The target is free methionine-R-sulfoxide reductase from the Terrabacteria group.

Target sequence: MNYVFLLESAKSLLQDSPNNLSLLSNASAFIKDNFDNLNWVGFYLFDGTKLTLGPFQGKVACEIIHPGRGVCGTAYVTKETQVIPDVHAIDNHIACDAASMSETVIPIMNHGEVWGVFDLDAPITNRFDEEFVDFLQKYVEILTKYIDFNKSLI

Starting sequence of the 88-residue minibinder: MKKNKKTTEEYIEEIEELLEKLEEIFENPSAKKSKKVMKKTLKLLERIEKYDPELKDMMEPSFEKLAAHKNLIDARVILRVIKKFLKQ

Predicted structure:
């Protein structure tokens, strides 16, 4: 897997998105299509009080995630990337991701505040090694250049 | 690797022509034009792979997906990226 080529491909794809809904929808599809062993790839957006489900690829998911709850809620309050090698080895995992064995969540920052989170789940443990997480963080940096932070989805 | 400035510029020009045709199709869809542009894109990428083996290694997974699914958005993506690397 050539991460440099994929980051350039992401820029080429995402630069044409007309709004946040299209941007995040294709951003989820791009990752799901280019990487094996991912069962859920998507976004949650902060609405002023909680994270709510945004565009994604995968099975039905939790629609609301409160700050501090689960891996996504922890990413929100800490403002830090979360990398969970085994979701069944932690107490703070929300059951609505029951098919998940490992998870990473990357916060999407706007002027020091969390606008949303990028959440990936895998059906195997240890799916998110250092090189892949580094790529995903750079991928979120690209998304930040194209997101219209003055809007939610449209 | 038989790279030279003139041949690289010719490939870049072919890419630019295909990108223009893709934009026309996105504005005014045509099944006939879409099949023609895809065929030309796949043939061009085969020639570029032979021309630049280092680029071949980088692009191969994306090219295989394009050949299998023939998605015009993916064609635009790969053509833009290849053009950028050829200009380096």
């Amino acid at each position: 897997m050539n991460y440099v080529f994929l980051l350039e491909s992401a820029k080429s794809l995402l630069q044409d998105s007309p709004n946040n809904l299209s941007l995040l929808s294709n951003a989820s599809a791009f990752i799901k299509d280019n990487f094996d062993n991912l069962n859920w790839v998507g976004f949650y957006l902060f609405d002023g009080t909680k994270l709510t489900l945004g565009p994604f690829q995968g099975k039905v998911a939790c629609e609301i995630i409160h700050p501090g709850r689960g891996v996504c809620g922890t990413a929100y309050v800490t403002k830090e990337t979360q990398v969970i090698p085994d979701v069944h080895a932690i107490d703070n995992h929300i059951a609505c991701d029951a098919a998940s064995m490992s998870e990473t969540v990357i916060p999407i920052m706007n002027h020091g505040e969390v606008w949303g989170v990028f959440d990936l789940d895998a059906p195997i443990t240890n799916r998110f090694d250092e090189e892949f997480v580094d790529f995903l963080q750079k991928y979120v940096e690209i998304l930040t250049k194209y997101i219209d932070f003055n809007k939610s989805l449209i | 690797m038989k790279k030279n400035k003139k041949t690289t510029e010719e490939y870049i020009e072919e890419i630019e022509e295909l990108l223009e045709k893709l934009e026309e199709i996105f504005e005014n869809p045509s099944a006939k034009k879409s099949k023609k542009v895809m065929k030309k894109t796949l043939k061009l990428l085969e020639r570029i792979e032979k021309y630049d083996p280092e680029l071949k290694d980088m692009m191969e997974p994306s090219f295989e997906k394009l050949a299998a699914h023939k998605n015009l958005i993916d064609a635009r993506v790969i053509l833009r990226v290849i053009k950028k690397f050829l200009k380096q």

All the structures and effects described here are computed predictions, and none has been confirmed by experiment.

The first round makes the substitution Ser62Trp in the binder's third helix, and the result is expected to be a weaker binder. The serine only grazes the target's Phe5, whereas the tryptophan lies against Phe5, Ser9 and Phe30. The added contacts don't explain the loss, though so large a ring may be hard to accommodate between the helices. The starting design remains the parent sequence.

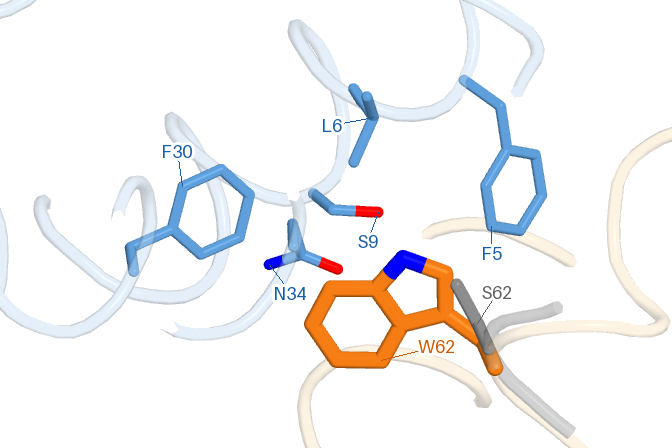
Ser62Trp beside target Phe5, Leu6, Ser9, Phe30 and Asn34, with the old side chain in gray, the new one in orange and the target's residues in blue. These views use one predicted model apiece and draw its polar contacts as dashes; the text counts only contacts that most of the models share.

Arg80Tyr, in the binder's fourth helix, is expected to hurt. The arginine rests on the target's Ser12, hydrogen bonds to its backbone and forms a salt bridge with Asp16. Tyrosine keeps only the packing on Ser12, and the binder's nearby Arg76 loses its own bridge to Asp16. A neutral ring is probably a poor partner for this acidic spot.

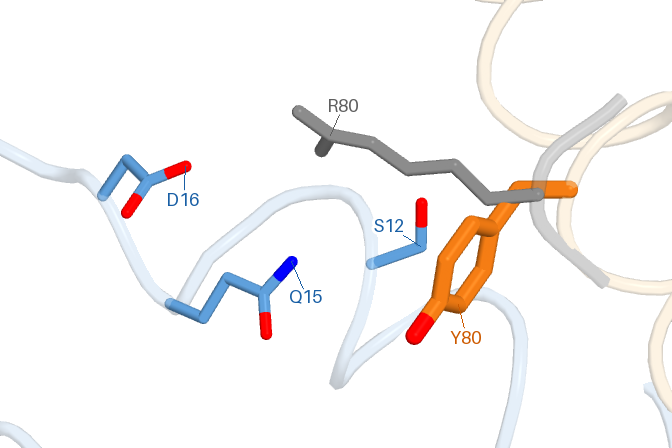
Arg80Tyr with target Ser12, Gln15 and Asp16.

With Val77Ala, also in the fourth helix, the design is expected to be a much weaker binder. The valine nestles against Ser9, Ser12 and Leu13 of the target. Once it is trimmed to alanine, the binder can no longer be placed with confidence, so there are no new contacts to read. The valine's methyl groups presumably fill space that the interface depends on.

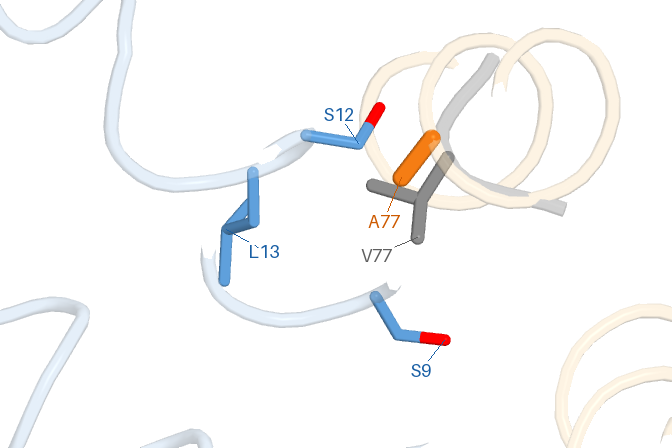
Val77Ala with target Ser9, Ser12 and Leu13.

Near the binder's C-terminus, Phe85Arg is expected to weaken binding. The phenylalanine covers the target's Phe5 and Glu8, and the arginine trades that packing for a salt bridge to Glu8. Meanwhile the binder's Lys84 loses both its packing and its salt bridge with that glutamate, so the new ion pair merely replaces an old one. A backbone hydrogen bond appears between binder Val77 and target Ser12, but apparently does not compensate.

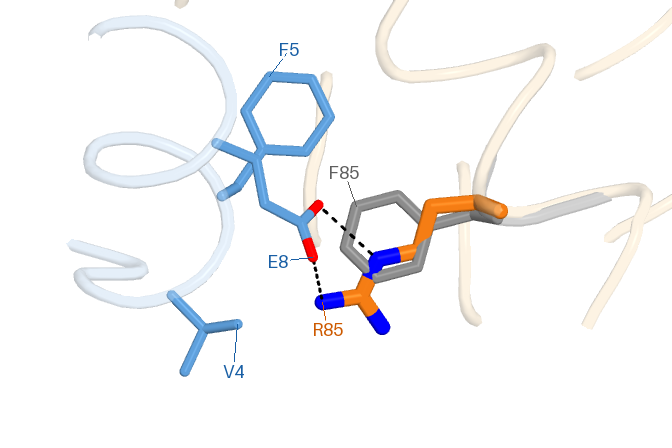
Phe85Arg with target Val4, Phe5 and Glu8.

Met59Phe, in the third helix, is expected to make no real difference. Both side chains lean on the target's Phe5, and elsewhere the binder's Phe85 picks up a contact with target Val4. Either hydrophobic residue seems adequate here, and the parent sequence keeps its methionine.

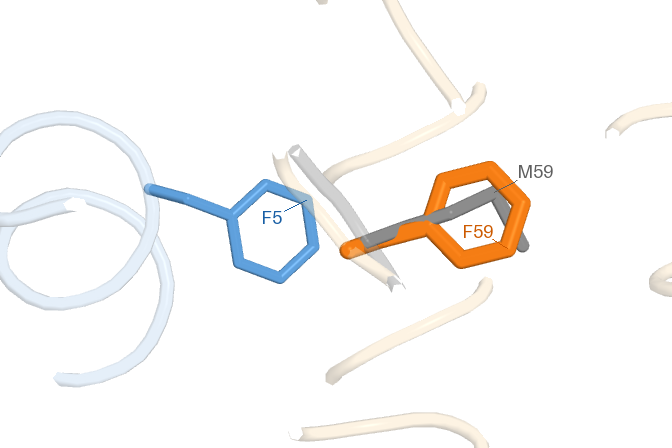
Met59Phe with target Phe5.

The next round tries Phe85Ser, which is expected to give a weaker binder. Serine makes no lasting contact with the target, leaving the packing on Phe5 and Glu8 unreplaced, although the backbone hydrogen bond from binder Val77 to target Ser12 appears again. Since a long charged residue and a small polar one both fall short, the likely common cause is the missing hydrophobic ring.

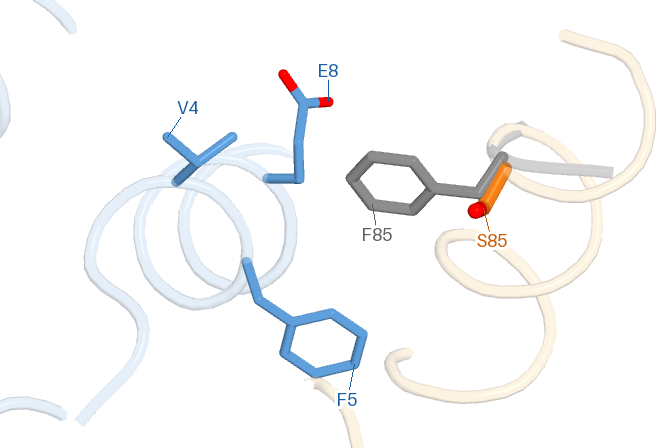
Phe85Ser with target Val4, Phe5 and Glu8.

Val77Gln is expected to hurt badly. In place of the valine's fit against target Ser9, Ser12 and Leu13, the prediction offers no reliable arrangement of the two chains. Glutamine is longer and polar, and its amide would need hydrogen-bonding partners if buried. Taken with the alanine result, this suggests a site that wants a compact nonpolar group of sufficient bulk.

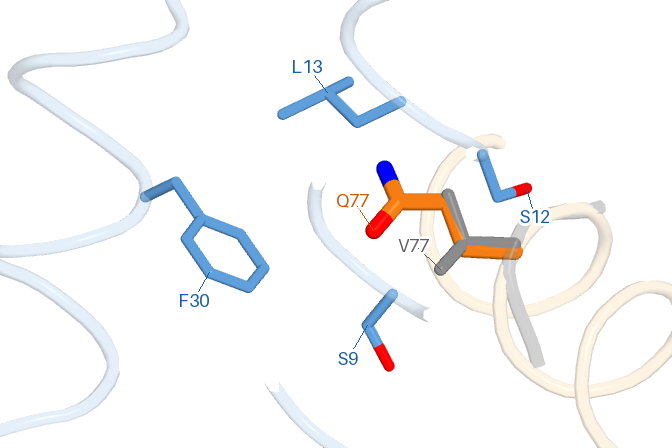
Val77Gln with target Ser9, Ser12, Leu13 and Phe30.

Back in the third helix, Lys65Tyr yields what is expected to be a weaker binder. The lysine runs along the target's Asp33 and hydrogen bonds both to its backbone and to Asn34. Tyrosine makes a hydrogen bond to Asp33 but gives up the packing and the link to Asn34, while binder Val77 gains its backbone bond to target Ser12. A flexible, positively charged side chain probably suits this polar patch better than a rigid ring.

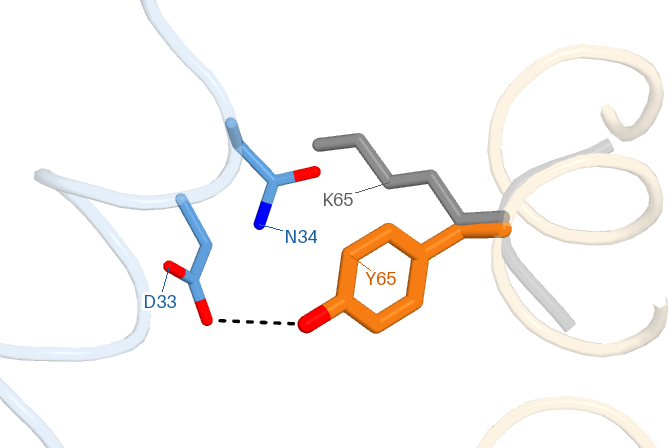
Lys65Tyr with target Asp33 and Asn34.

For Val81Ser, in the fourth helix, the expectation is a much weaker binder. The valine sits against Phe5, Glu8 and Ser9 of the target. Serine still touches Phe5 and hydrogen bonds to the side chain and backbone of Ser9, and binder Phe85 reaches target Val4, but the packing on Glu8 and Ser9 is gone. The new hydrogen bonds seem a poor exchange for the space the valine fills.

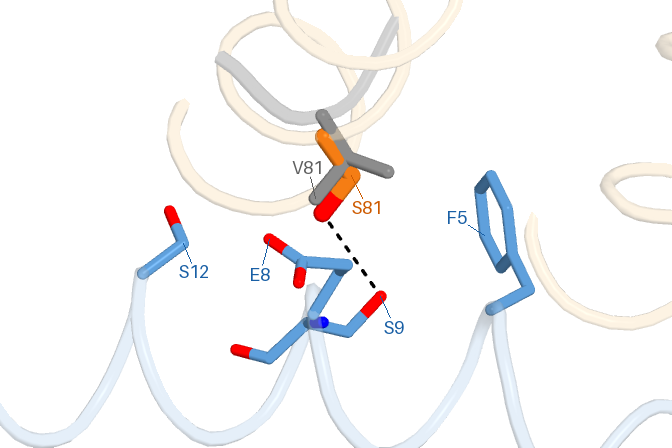
Val81Ser with target Phe5, Glu8, Ser9 and Ser12.

Arg76Tyr, on the same helix, is expected to hurt. The arginine's salt bridge to target Asp16 disappears, and the tyrosine finds no stable contact of its own. The binder's Arg80 also stops packing on target Ser12, while its Ile78 comes to touch target Phe5. As at position 80, the simplest reading is that Asp16 favors a positive partner. The parent sequence is still the starting design.

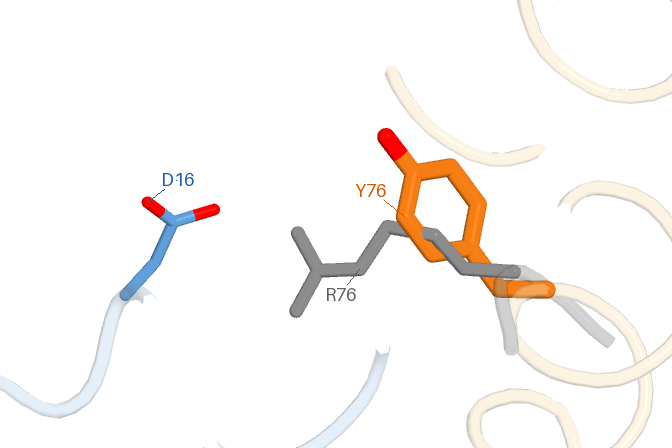
Arg76Tyr with target Asp16.

Asp74Met, also in the fourth helix, is expected to produce a stronger binder. The aspartate has no consistent contact with the target, but the methionine reaches Phe30 and packs against it. Binder Ser62 also settles onto target Phe5, and Val77 makes its backbone hydrogen bond to target Ser12. A flexible nonpolar side chain is a natural partner for an aromatic ring, and removing a charge from beside that ring may contribute too. Met74 is carried forward in the new parent sequence.

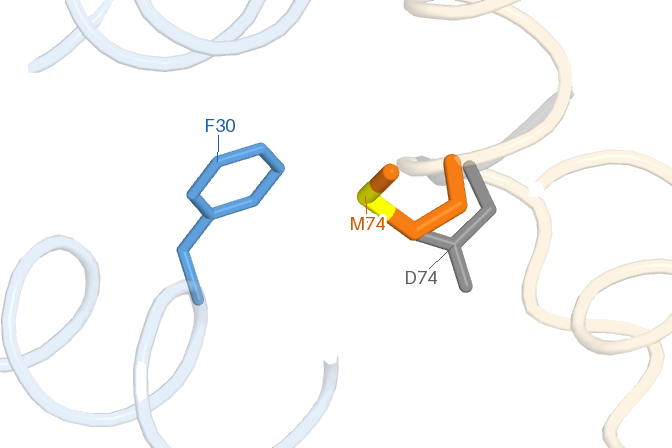
Asp74Met with target Phe30.

On this background, Val81Met is expected to weaken binding sharply. The valine's packing on target Phe5, Glu8 and Ser9 gives way to a complex too uncertain to interpret. Methionine is hydrophobic as well, so nonpolar character alone is evidently not enough. With serine also failing, the position appears sensitive to size and shape, and a long unbranched chain may not fit.

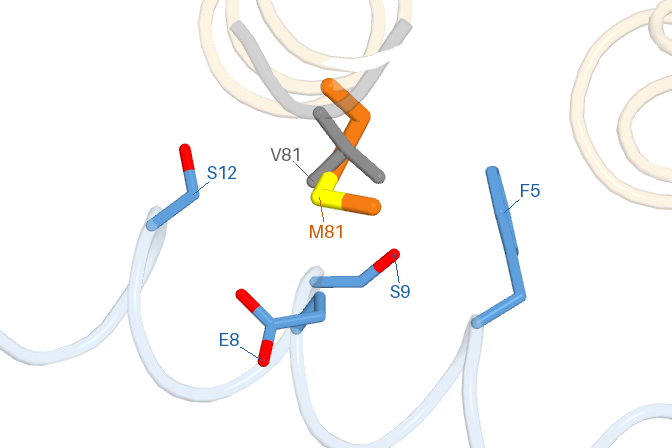
Val81Met with target Phe5, Glu8, Ser9 and Ser12.

Ser62Phe is expected to be a weaker binder than the parent sequence. The serine now rests on the target's Phe5, and phenylalanine keeps that contact while adding Leu6. As with tryptophan, a larger footprint comes with a poorer outcome, which the contacts alone don't account for. One possibility is that an aromatic ring here keeps the rest of the binder from seating well.

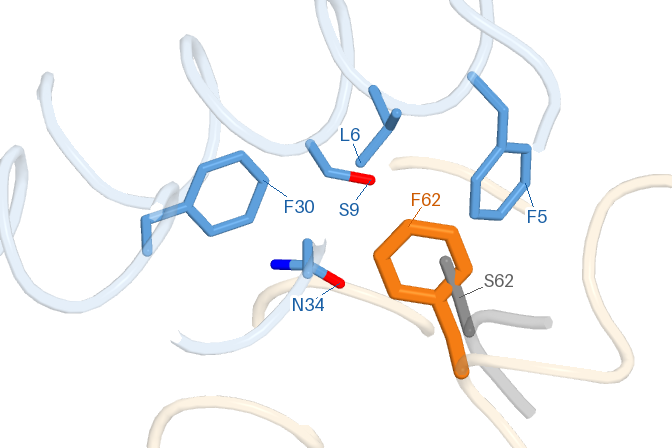
Ser62Phe with target Phe5, Leu6, Ser9, Phe30 and Asn34.

Val81Thr is expected to leave binding essentially unchanged. Threonine preserves the packing on target Phe5 and Glu8 and turns the contact with Ser9 into a hydrogen bond, while binder Val77 loses its backbone bond to target Ser12. Threonine is branched like valine and nearly the same size, which probably explains why it is tolerated where serine and methionine are not. The parent sequence retains Val81.

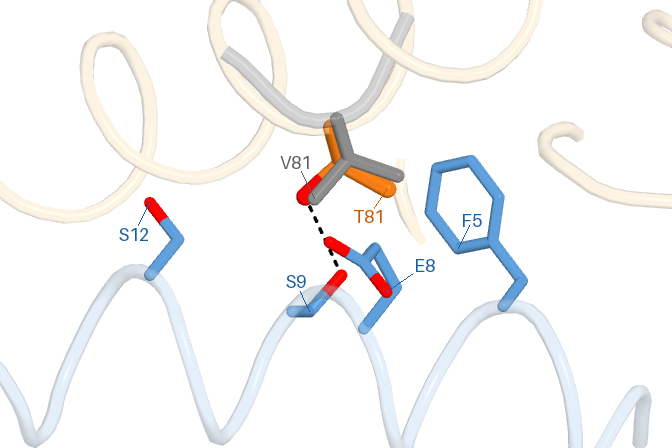
Val81Thr with target Phe5, Glu8, Ser9 and Ser12.

In the third helix, His69Gln is expected to help. The histidine does not engage the target in any steady way, whereas the glutamine hydrogen bonds to Asp33. The binder's Lys65, one turn away, also regains the packing on Asp33 that it had in the starting design. Glutamine's flexible side chain and amide donor plausibly reach the aspartate more easily than the histidine ring does. Gln69 joins Met74 in the parent sequence.

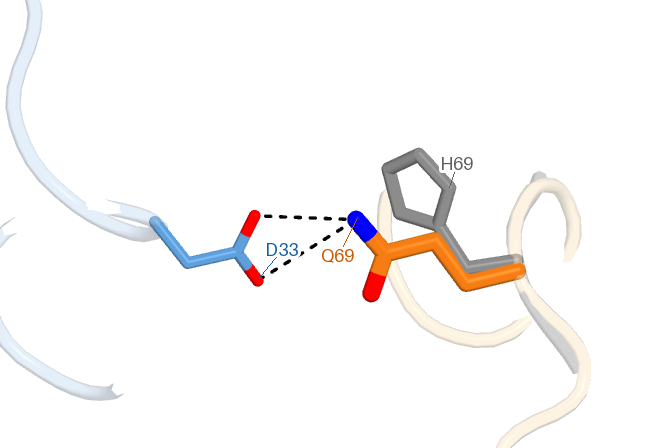
His69Gln with target Asp33.

Val77Leu is expected to be a far weaker binder. Leucine still contacts target Ser9 and Leu13, but both the packing on Ser12 and the backbone hydrogen bond to it are lost. The disturbance spreads, as binder Met58 comes away from target Val4 and Met74 from target Phe30. The longer side chain may prop the two proteins apart. Alanine, glutamine and leucine all fare badly here, which points to a close match with valine's particular shape, and the valine stays.

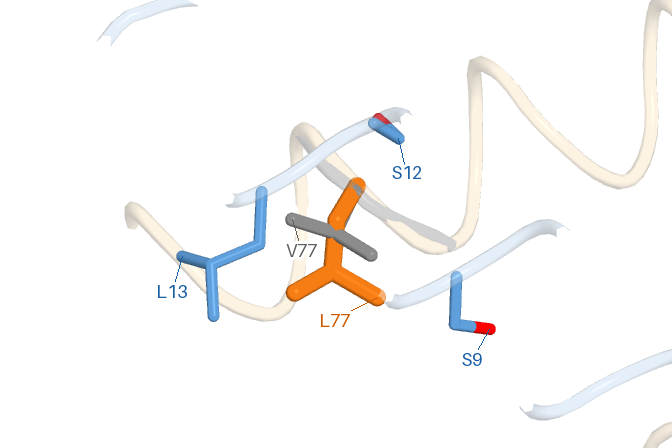
Val77Leu with target Ser9, Ser12 and Leu13.

The best design of the run carries Asp74Met and His69Gln. Its interface is predicted with confidence, and it is expected to be a much stronger binder than the starting design.

Final sequence: MKKNKKTTEEYIEEIEELLEKLEEIFENPSAKKSKKVMKKTLKLLERIEKYDPELKDMMEPSFEKLAAQKNLIMARVILRVIKKFLKQ

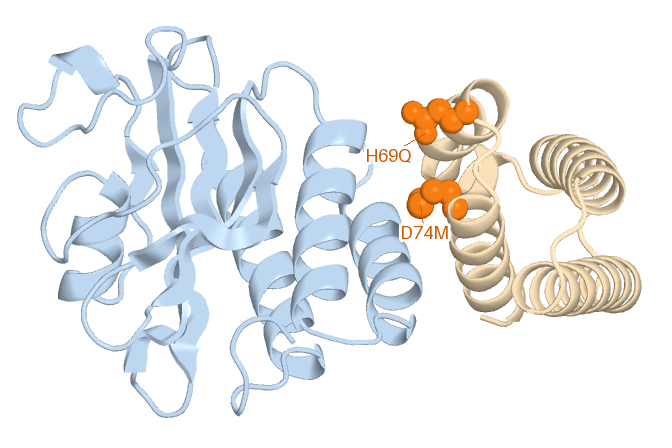
The whole final complex, with the target in pale blue, the binder in pale orange and the side chains that differ from the start as orange spheres.

Against this target, the predictions favor a binder whose third and fourth helices fit closely onto the helical face running from Val4 to Asp16. The most demanding binder positions are 77, against target Ser9, Ser12 and Leu13, and 81, against target Phe5, Glu8 and Ser9. Both prefer a small, beta-branched side chain: valine at 77, and valine or threonine at 81. Around the target's Phe5 lie the binder's Met58, Met59, Ile82 and Phe85. Position 59 accepts phenylalanine as well, position 85 does best with its aromatic ring, and nearby position 62 is better left as serine.

Around that core, the predictions favor matching the target's local chemistry. That means binder arginines at 76 and 80 for target Asp16, a lysine at 65 for Asp33 and Asn34, a glutamine at 69 for Asp33, and a methionine at 74 for Phe30. The binder's Lys84 pairs with target Glu8, though it also lies near the like charge of Lys11 and is never varied. Both predicted gains come from giving a contact to a position that had none. The changes to avoid are shrinking or lengthening the two valines, putting large aromatics at 62, replacing the basic residues at 65, 76 or 80 with tyrosine, and trading the ring at 85 for a polar or charged side chain.